# Fitting a nanobody to a helical face of a UPF0122 protein

A phenylalanine, surrounded by leucines and a rim of polar side chains, marks a helical site on UPF0122 protein H9675_04325 from Bacillota. This protein is the target, and the binder is a nanobody.

Target sequence: MLAKGIKNLDVSILIDCYGNLLTEKQRSLIEYYYNDDLSLSEIAENEGITRQGVRDAIKRAETQLYDLENKLGFLEKQRRLNEFASQIRDAAMEISEYNYRYGCSREINERAKVIYELASELL

Starting nanobody: QVQLVESGGGLVQAGGSLRLSCAASGSISILNIMGWYRQAPGKQRELVAAISIDGGTNYADSVKGRFTISRDNAKNTVYLQMNSLKPGDTAVYYCNLLELGSGRSTAYWGQGTQVTVSS

Predicted starting complex, target first:
């Protein structure tokens, strides 16, 4: 997971999602590495610990982040919710377009707009 | 805004049991994780247990088999049943609710409840 010189973008997404569930120390170190793009040596110097100690702590935090997604599935659930919300929003837009062309009902337009807005708030 | 109200902490003899409760109120996203953290004096706050809205759970290794997390989604309430308590479980226990929105999570924290396990 922790590759020398190459940072994993999936870990940044996991940090955004689960970072609040890590210890404060774990979160700080992994954010320095993945979000602030600091090297292991820079982090070690700043934190007053060894480079290997930083690497070990980041690896443990990474493992915990993947385990949290495996057990709790927050990202997968968000992806499914976003997919459904997008489909609902698009359907509402199609209803509005059809109503404009053929029906011109003010009530149908108002209801489609509410559906569109509610679905958009989920995205 | 989300408010978290914790209850159930106290003093208990080693080997005993406690049940913590935390009720969440306010505007709560349908995508949320509720959980419990603890912090002993001089130590970092650590995750004890977390539970997703569909019942997926995560436990710290130190509590597996002794603690059980559960939730009542209708009441937005999370519970922690703590059995076979040890002096090492002594800590302030914090309720947590994590919401995911716009690709970032937002965390809400309770005030904490003291759990003390005497030998």
């Amino acid at each position: 997971m922790l590759a020398k010189g190459i940072k994993n973008l999936d870990v940044s997404i996991l940090i955004d999602c689960y970072g609040n569930l890590l210890t404060e120390k774990q979160r700080s170190l992994i954010e320095y590495y993945y979000n602030d793009d600091l090297s292991l040596s820079e982090i070690a110097e700043n934190e007053g610990i060894t480079r290997q100690g930083v690497r070990d702590a980041i690896k443990r935090a990474e493992t915990q982040l993947y385990d949290l997604e495996n057990k709790l599935g927050f990202l997968e659930k968000q992806r499914r919710l976003n997919e459904f919300a997008s489909q609902i929003r698009d359907a509402a837009m199609e209803i509005s377009e059809y109503n404009y062309r053929y029906g011109c009902s003010r009530e149908i337009n108002e209801r489609a707009k509410v559906i569109y807005e509610l679905a958009s708030e989920l995205l | 805004q989300v408010q978290l109200v914790e209850s159930g902490g106290g003093l208990v003899q080693a080997g005993g049991s406690l049940r913590l409760s935390c009720a969440a109120s306010g505007s709560i996203s349908i995508l949320n994780i509720m959980g419990w953290y603890r912090q002993a004096p001089g130590k970092q706050r650590e995750l004890v247990a977390a539970i997703s809205i569909d019942g997926g759970t995560n436990y710290a290794d130190s509590v597996k088999g002794r603690f059980t997390i559960s939730r009542d989604n209708a009441k937005n309430t999370v519970y922690l049943q703590m059995n076979s308590l040890k002096p090492g479980d002594t800590a302030v226990y914090y309720c947590n609710l994590l919401e995911l929105g716009s690709g970032r999570s937002t965390a809400y924290w309770g005030q904490g409840t003291q759990v003390t396990v005497s030998s």

Every structure here is a computed model, and every outcome is predicted from such models rather than measured. Residues are numbered sequentially along each chain, not by an antibody scheme, and belong to the nanobody unless assigned to the target.

In the starting model, target Phe74 lies against Ile33 of the CDR1 loop and Leu98 and Leu100 of CDR3. CDR2 reaches target Leu72 and Lys77, while Ser105 of CDR3 meets the polar rim. Each mutant is made from, and compared with, the baseline, meaning the best design so far.

## 1. Positions 57, 99 and 105

With serine in place of Thr57, lysine in place of Glu99 and aspartate in place of Ser105, the mutant ranks lower. Thr57 and Glu99 only graze the target, whereas Ser105 hydrogen-bonds to target Asp16, Cys17 and Asn20. A carboxylate near target Asp16 may be repelled, but the mutant cannot be placed reliably enough to tell.

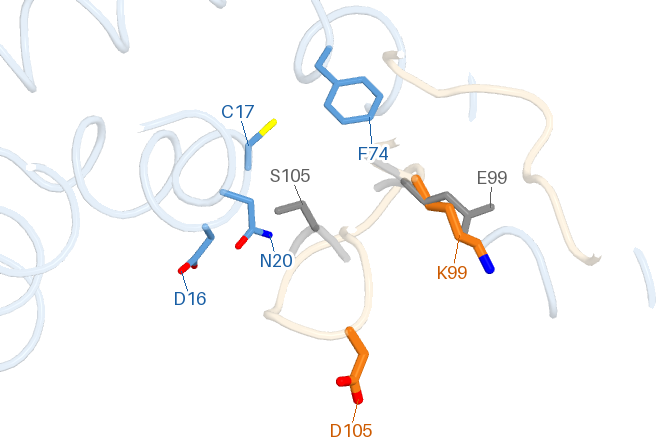
Aspartate 105 and lysine 99 are overlaid on the earlier pose near target Asp16 and Phe74, with old side chains gray, new ones orange and target residues blue. Here and below, any dashes link polar atoms that lie close in one sampled model; the text counts only contacts that most of the models share.

## 2. Positions 98, 100 and 102

Arginine in place of Leu98, phenylalanine in place of Leu100 and aspartate in place of Ser102 bring a large predicted loss. Both leucines rest on target Phe74 in the baseline, while Ser102 is peripheral. No dependable complex emerges, though charge and bulk plausibly disrupt this nonpolar cluster.

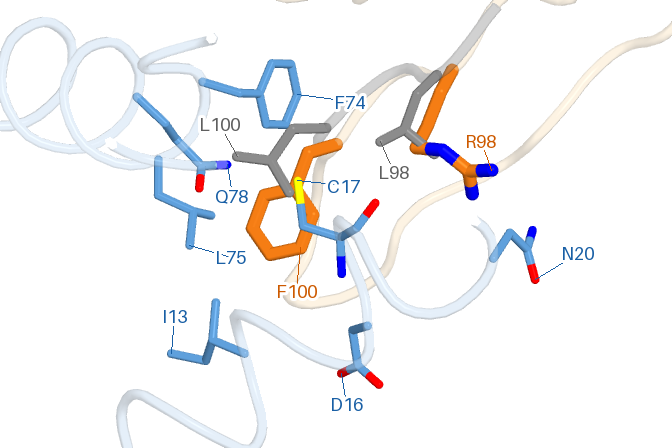
Phenylalanine 100 and arginine 98 appear with target Cys17, Asn20 and Phe74.

## 3. Positions 103 and 105

Proline in place of Gly103, with threonine in place of Ser105, ranks lower. Gly103 hardly meets the target, and the new contacts are uncertain. Both replacements restrict the backbone, which may keep CDR3 from forming the hydrogen bonds that Ser105 supplies.

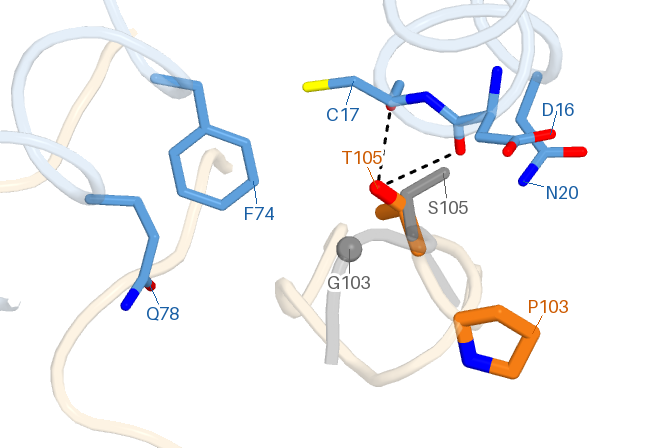
Threonine 105 and proline 103 are shown with target Asp16, Asn20 and Gln78.

## 4. Positions 101 and 102

Arginine in place of Gly101 and asparagine in place of Ser102 give a predicted gain. Both original residues skim target Gln78; Arg101 finds no lasting partner, and Asn102 only brushes target Leu123. Elsewhere, Asn58 gains a hydrogen bond to target Lys71 and Gln44 loses one to target Thr23. These contacts do not clearly explain the gain. Both substitutions enter the baseline.

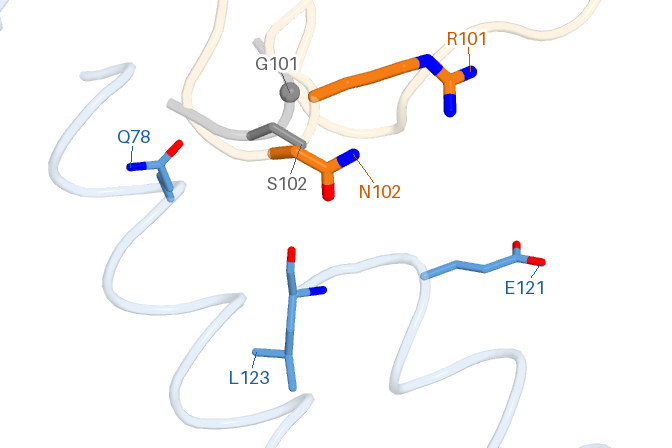
Asparagine 102 and arginine 101 appear with target Gln78, Glu121 and Leu123.

## 5. Positions 54 and 100

Glutamine in place of Asp54, with histidine in place of Leu100, ranks far lower. Neutral glutamine cannot reproduce the salt bridge to target Lys77, and histidine puts a polar ring where leucine meets target Phe74 and Gln78. Either could be responsible, and the mutant's position on the target is unresolved.

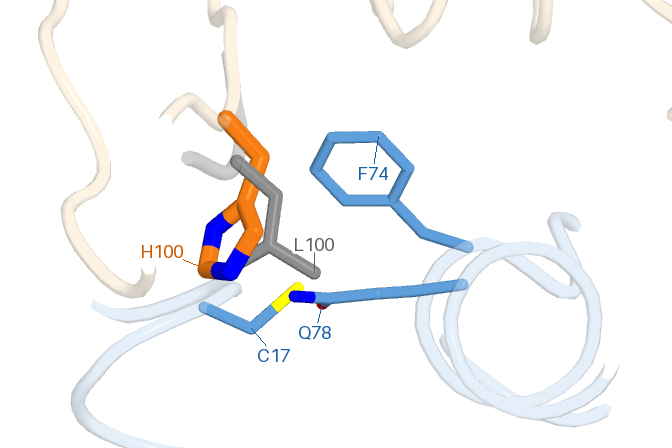
Histidine 100 is shown with target Cys17, Phe74 and Gln78.

## 6. Position 105

Lysine in place of Ser105 produces a predicted loss. It forms a salt bridge with target Asp16 but gives up serine's hydrogen bonds to the backbone of target Asp16 and Cys17. Leu98 also loses contact with target Asn20 and Leu21. In this version of the loop, the new charge pair apparently fails to compensate.

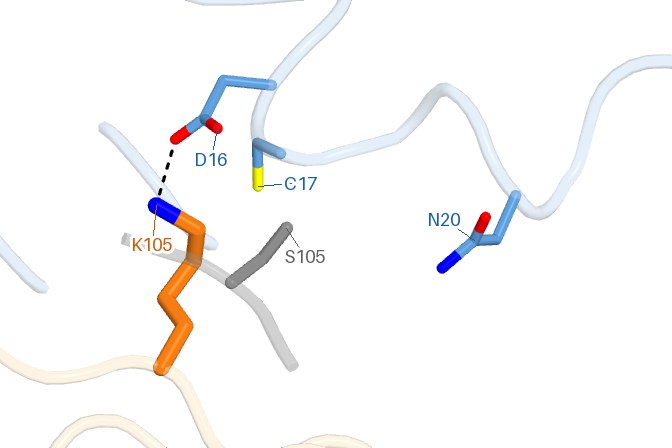
Lysine 105 appears with target Asp16, Cys17 and Asn20.

## 7. Positions 52, 58 and 103

With asparagine in place of Ser52, valine in place of Asn58 and tyrosine in place of Gly103, the mutant ranks higher. In CDR2, Asn52 keeps contact with target Leu72 and adds a hydrogen bond to its backbone. Val58 sheds a hydrogen bond but offers a nonpolar surface to the same neighbors, target Leu68, Lys71 and Leu72.

In CDR3, Tyr103 lies against target Leu75 and Gln78, and the backbones of Asn102 and Tyr103 both hydrogen-bond to that glutamine. Better coverage of the target's leucines and the added bonds probably help, although no single substitution can take the credit. All three are carried forward.

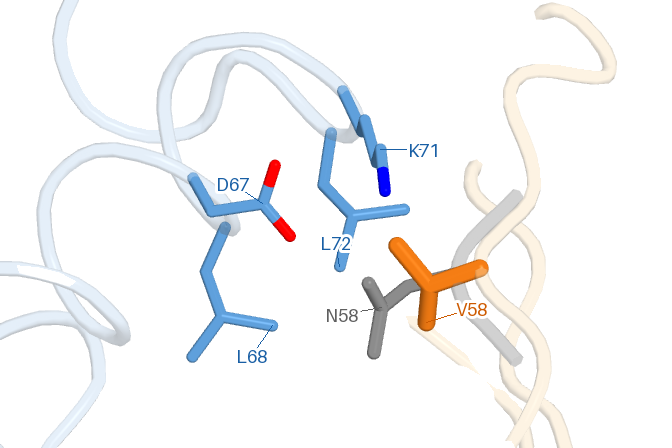
Valine 58 is shown with target Leu68, Lys71 and Leu72.

## 8. Positions 101, 103 and 105

Glutamine in place of Arg101, phenylalanine in place of Tyr103 and isoleucine in place of Ser105 yield a predicted loss. The first two preserve their contacts. Ile105 touches target Cys17 and Phe74 but makes none of serine's hydrogen bonds, so it is a plausible, though untested, cause.

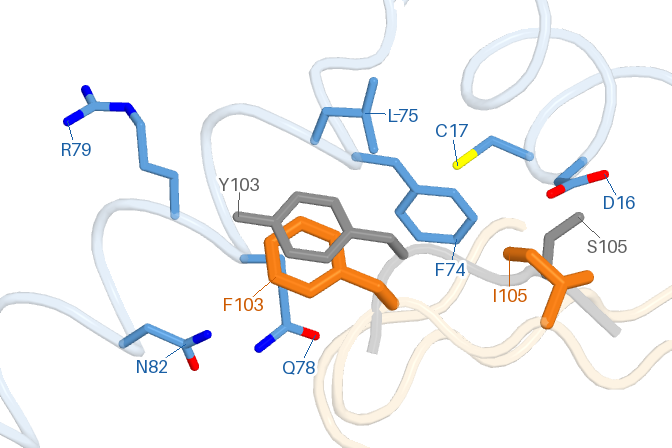
Phenylalanine 103 and isoleucine 105 appear with target Cys17, Phe74, Leu75 and Gln78.

## 9. Positions 31 and 33

Tyrosine in place of Leu31, with proline in place of Ile33, ranks far lower. Tyr31 retains target Leu81 but loses target Lys77 and Gln78; Pro33 retains target Phe74 but loses target Leu72. The CDR3 backbone bonds to target Gln78 also vanish, suggesting that the fit of CDR1 affects the neighboring loop.

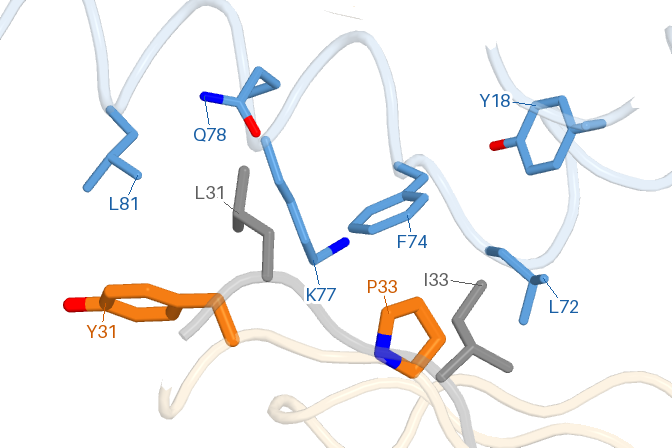
Tyrosine 31 and proline 33 are shown with target Leu72, Phe74 and Leu81.

## 10. Positions 57 and 58

Serine in place of Thr57 and threonine in place of Val58 leave the ranking about level. Position 57 remains marginal. Thr58, shaped like valine but more polar, keeps target Lys71 and Leu72 while losing target Leu68. Tyr103 gains a hydrogen bond to target Asn82, and Lys64 approaches the like-charged target Lys71. These effects may cancel, and the baseline stands.

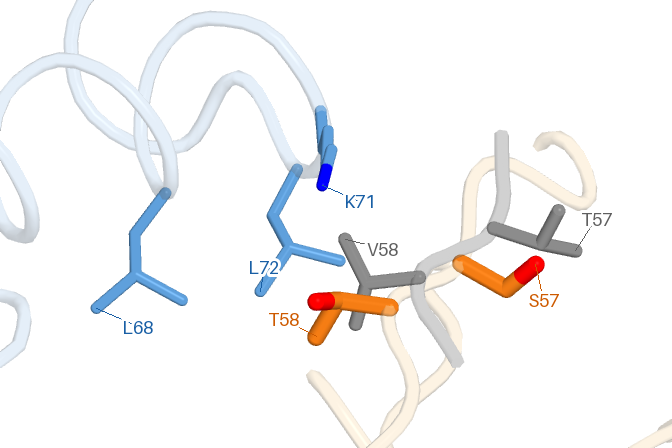
Threonine 58 and serine 57 appear with target Leu68, Lys71 and Leu72.

## 11. Position 100

Phenylalanine in place of Leu100 causes a large predicted loss. The ring still touches target Cys17 and Phe74, but target Gln78 loses both this contact and its bonds to the CDR3 backbone. Leu98 also parts from target Phe74. Both side chains are hydrophobic, so shape is the likelier problem.

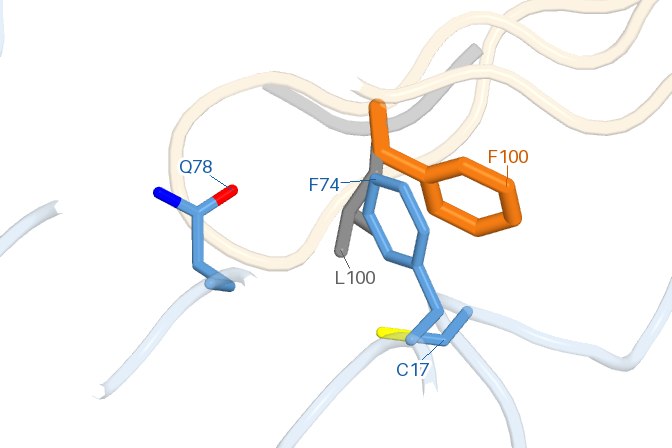
Phenylalanine 100 is shown with target Cys17, Phe74 and Gln78.

## 12. Position 100

Tryptophan in place of Leu100 ranks far lower. It keeps all of leucine's partners and adds target Leu75, yet the backbone bonds to target Gln78 disappear and Leu31 leaves target Leu81. The larger side chain seems to gain its contacts at its neighbors' expense.

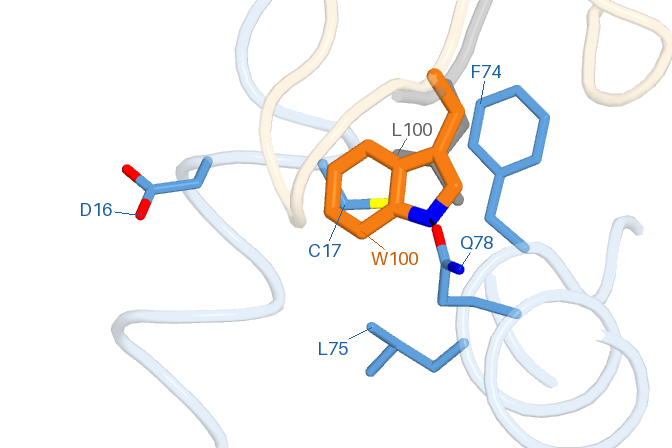
Tryptophan 100 appears with target Cys17, Phe74, Leu75 and Gln78.

## 13. Position 105

Lysine in place of Ser105 gives a predicted gain and joins the baseline. It keeps contact with target Cys17 and the hydrogen bond to target Asn20, though it loses serine's bonds to the target backbone and sits near the like-charged target Arg27. Asn102 gains a hydrogen bond to the backbone of target Leu123.

The same substitution ranks lower in mutant 6, where it pairs with target Asp16. The two backgrounds differ only at positions 52, 58 and 103, which presumably alter how the lysine is accommodated.

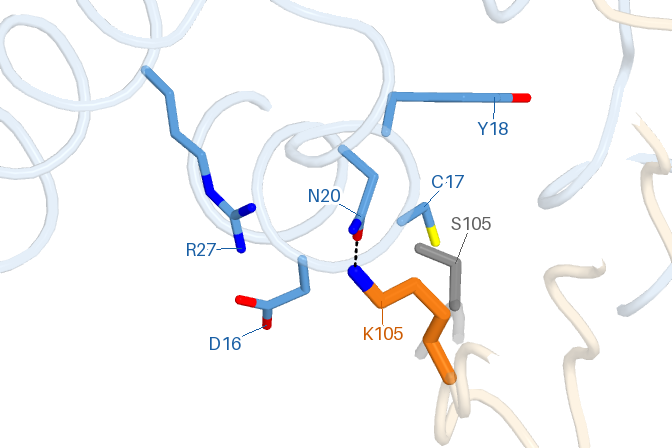
Lysine 105 is shown with target Cys17, Asn20 and Arg27.

## 14. Positions 31, 98 and 105

With phenylalanine in place of Leu31 and methionine in place of both Leu98 and Lys105, the mutant ranks far lower. Phe31 trades target Gln78 for target Phe74, Met98 leaves target Asn20 and Phe74 for target Leu21, and Met105 lacks the hydrogen bond to target Asn20. Any of these shifts could contribute.

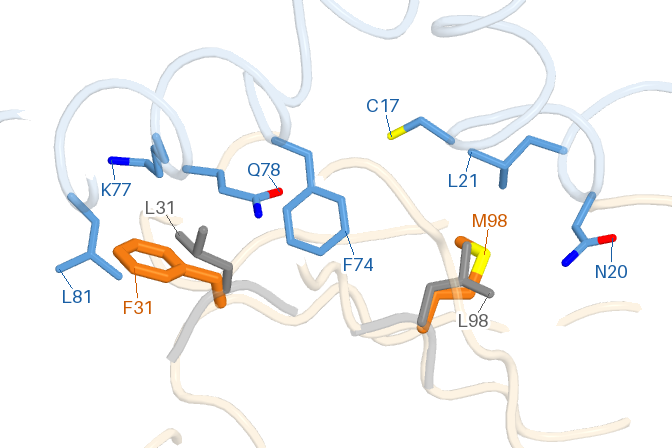
Phenylalanine 31 and methionine 98 appear with target Leu21, Phe74 and Leu81.

## 15. Positions 52 and 58

Serine in place of Asn52 and glycine in place of Val58 bring a large predicted loss. No reliable arrangement is found. Serine probably forfeits the bond to the backbone of target Leu72, and glycine has no side chain to cover target Leu68, Lys71 and Leu72.

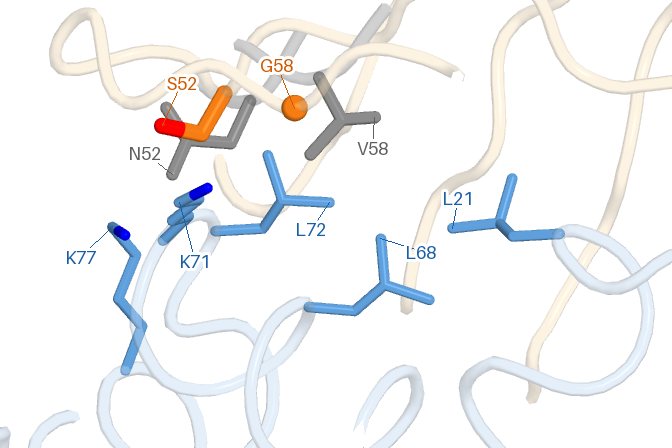
Glycine 58 and serine 52 are shown with target Leu68, Lys71 and Leu72.

## 16. Positions 102, 103 and 105

Arginine in place of Asn102, glycine in place of Tyr103 and serine in place of Lys105 together rank lower. The loop loses its hydrogen bonds to target Gln78 and Leu123, along with the ring covering target Leu75. Ser105 bonds only to the backbone of target Asp16. A less well anchored CDR3 is the likely explanation.

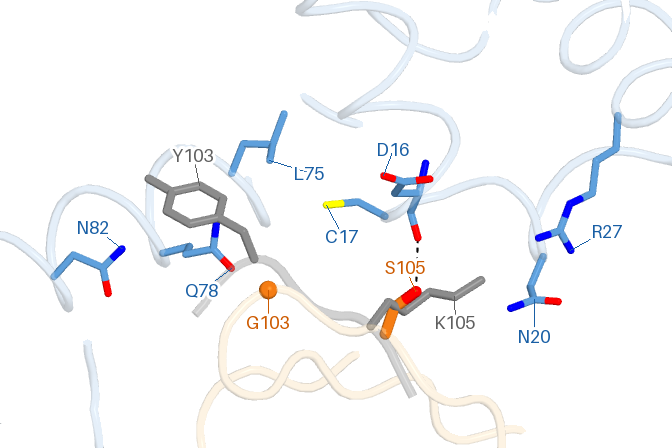
Serine 105 and glycine 103 appear with target Asp16, Asn20, Leu75 and Gln78.

## 17. Position 31

Phenylalanine in place of Leu31 results in a large predicted loss. As in mutant 14, the ring reaches target Phe74 and abandons target Gln78. CDR3 loses its hydrogen bonds to target Gln78 and Asn20, suggesting that extra bulk here is enough to unsettle the adjacent loop.

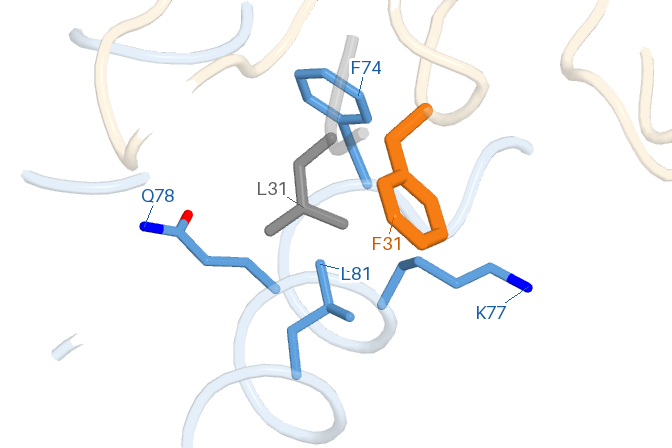
Phenylalanine 31 is shown with target Phe74, Lys77, Gln78 and Leu81.

## 18. Positions 52, 54 and 56

With phenylalanine in place of Asn52, tryptophan in place of Asp54 and leucine in place of Gly56, the mutant ranks far lower. The new side chains can supply neither the hydrogen bond to target Leu72 nor the salt bridge to target Lys77, and leucine adds bulk where glycine only skims the surface. Crowding is also plausible, but there is no trustworthy model of this complex.

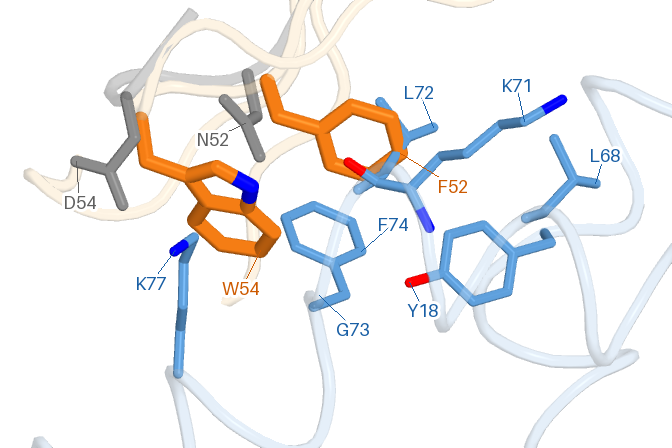
Phenylalanine 52 and tryptophan 54 are overlaid on the earlier pose near target Leu72, Phe74 and Lys77.

## What the target wants

The best design is mutant 13, carrying Asn52, Val58, Arg101, Asn102, Tyr103 and Lys105. It ranks far higher than the start, and its predicted interface is moderately confident.

Final nanobody: QVQLVESGGGLVQAGGSLRLSCAASGSISILNIMGWYRQAPGKQRELVAAINIDGGTVYADSVKGRFTISRDNAKNTVYLQMNSLKPGDTAVYYCNLLELRNYRKTAYWGQGTQVTVSS

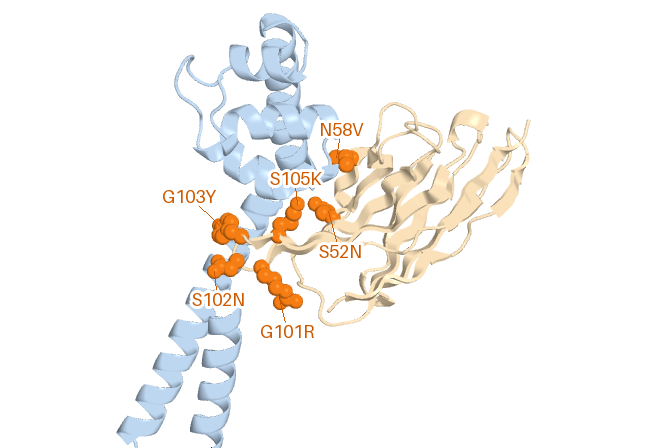
The final complex shows the target in pale blue and the nanobody in pale orange, with side chains that differ from the start as orange spheres.

The predictions favor branched aliphatic side chains at the center: Ile33, Leu98 and Leu100 around target Phe74, and Leu31 against target Lys77, Gln78 and Leu81. The evidence is clearest at positions 31 and 100, where single aromatic substitutions give large predicted losses.

Around this core, the favored designs combine asparagine at 52 for the backbone of target Leu72, aspartate at 54 for target Lys77, a compact branched side chain at 58, and tyrosine at 103 over target Leu75, though these preferences come from grouped substitutions. Lysine at 105 is favored only once Asn52, Val58 and Tyr103 have been introduced. The predictions argue against putting rings into the leucine core, stripping or overloading CDR2, and making any change that pulls the CDR3 backbone away from target Gln78.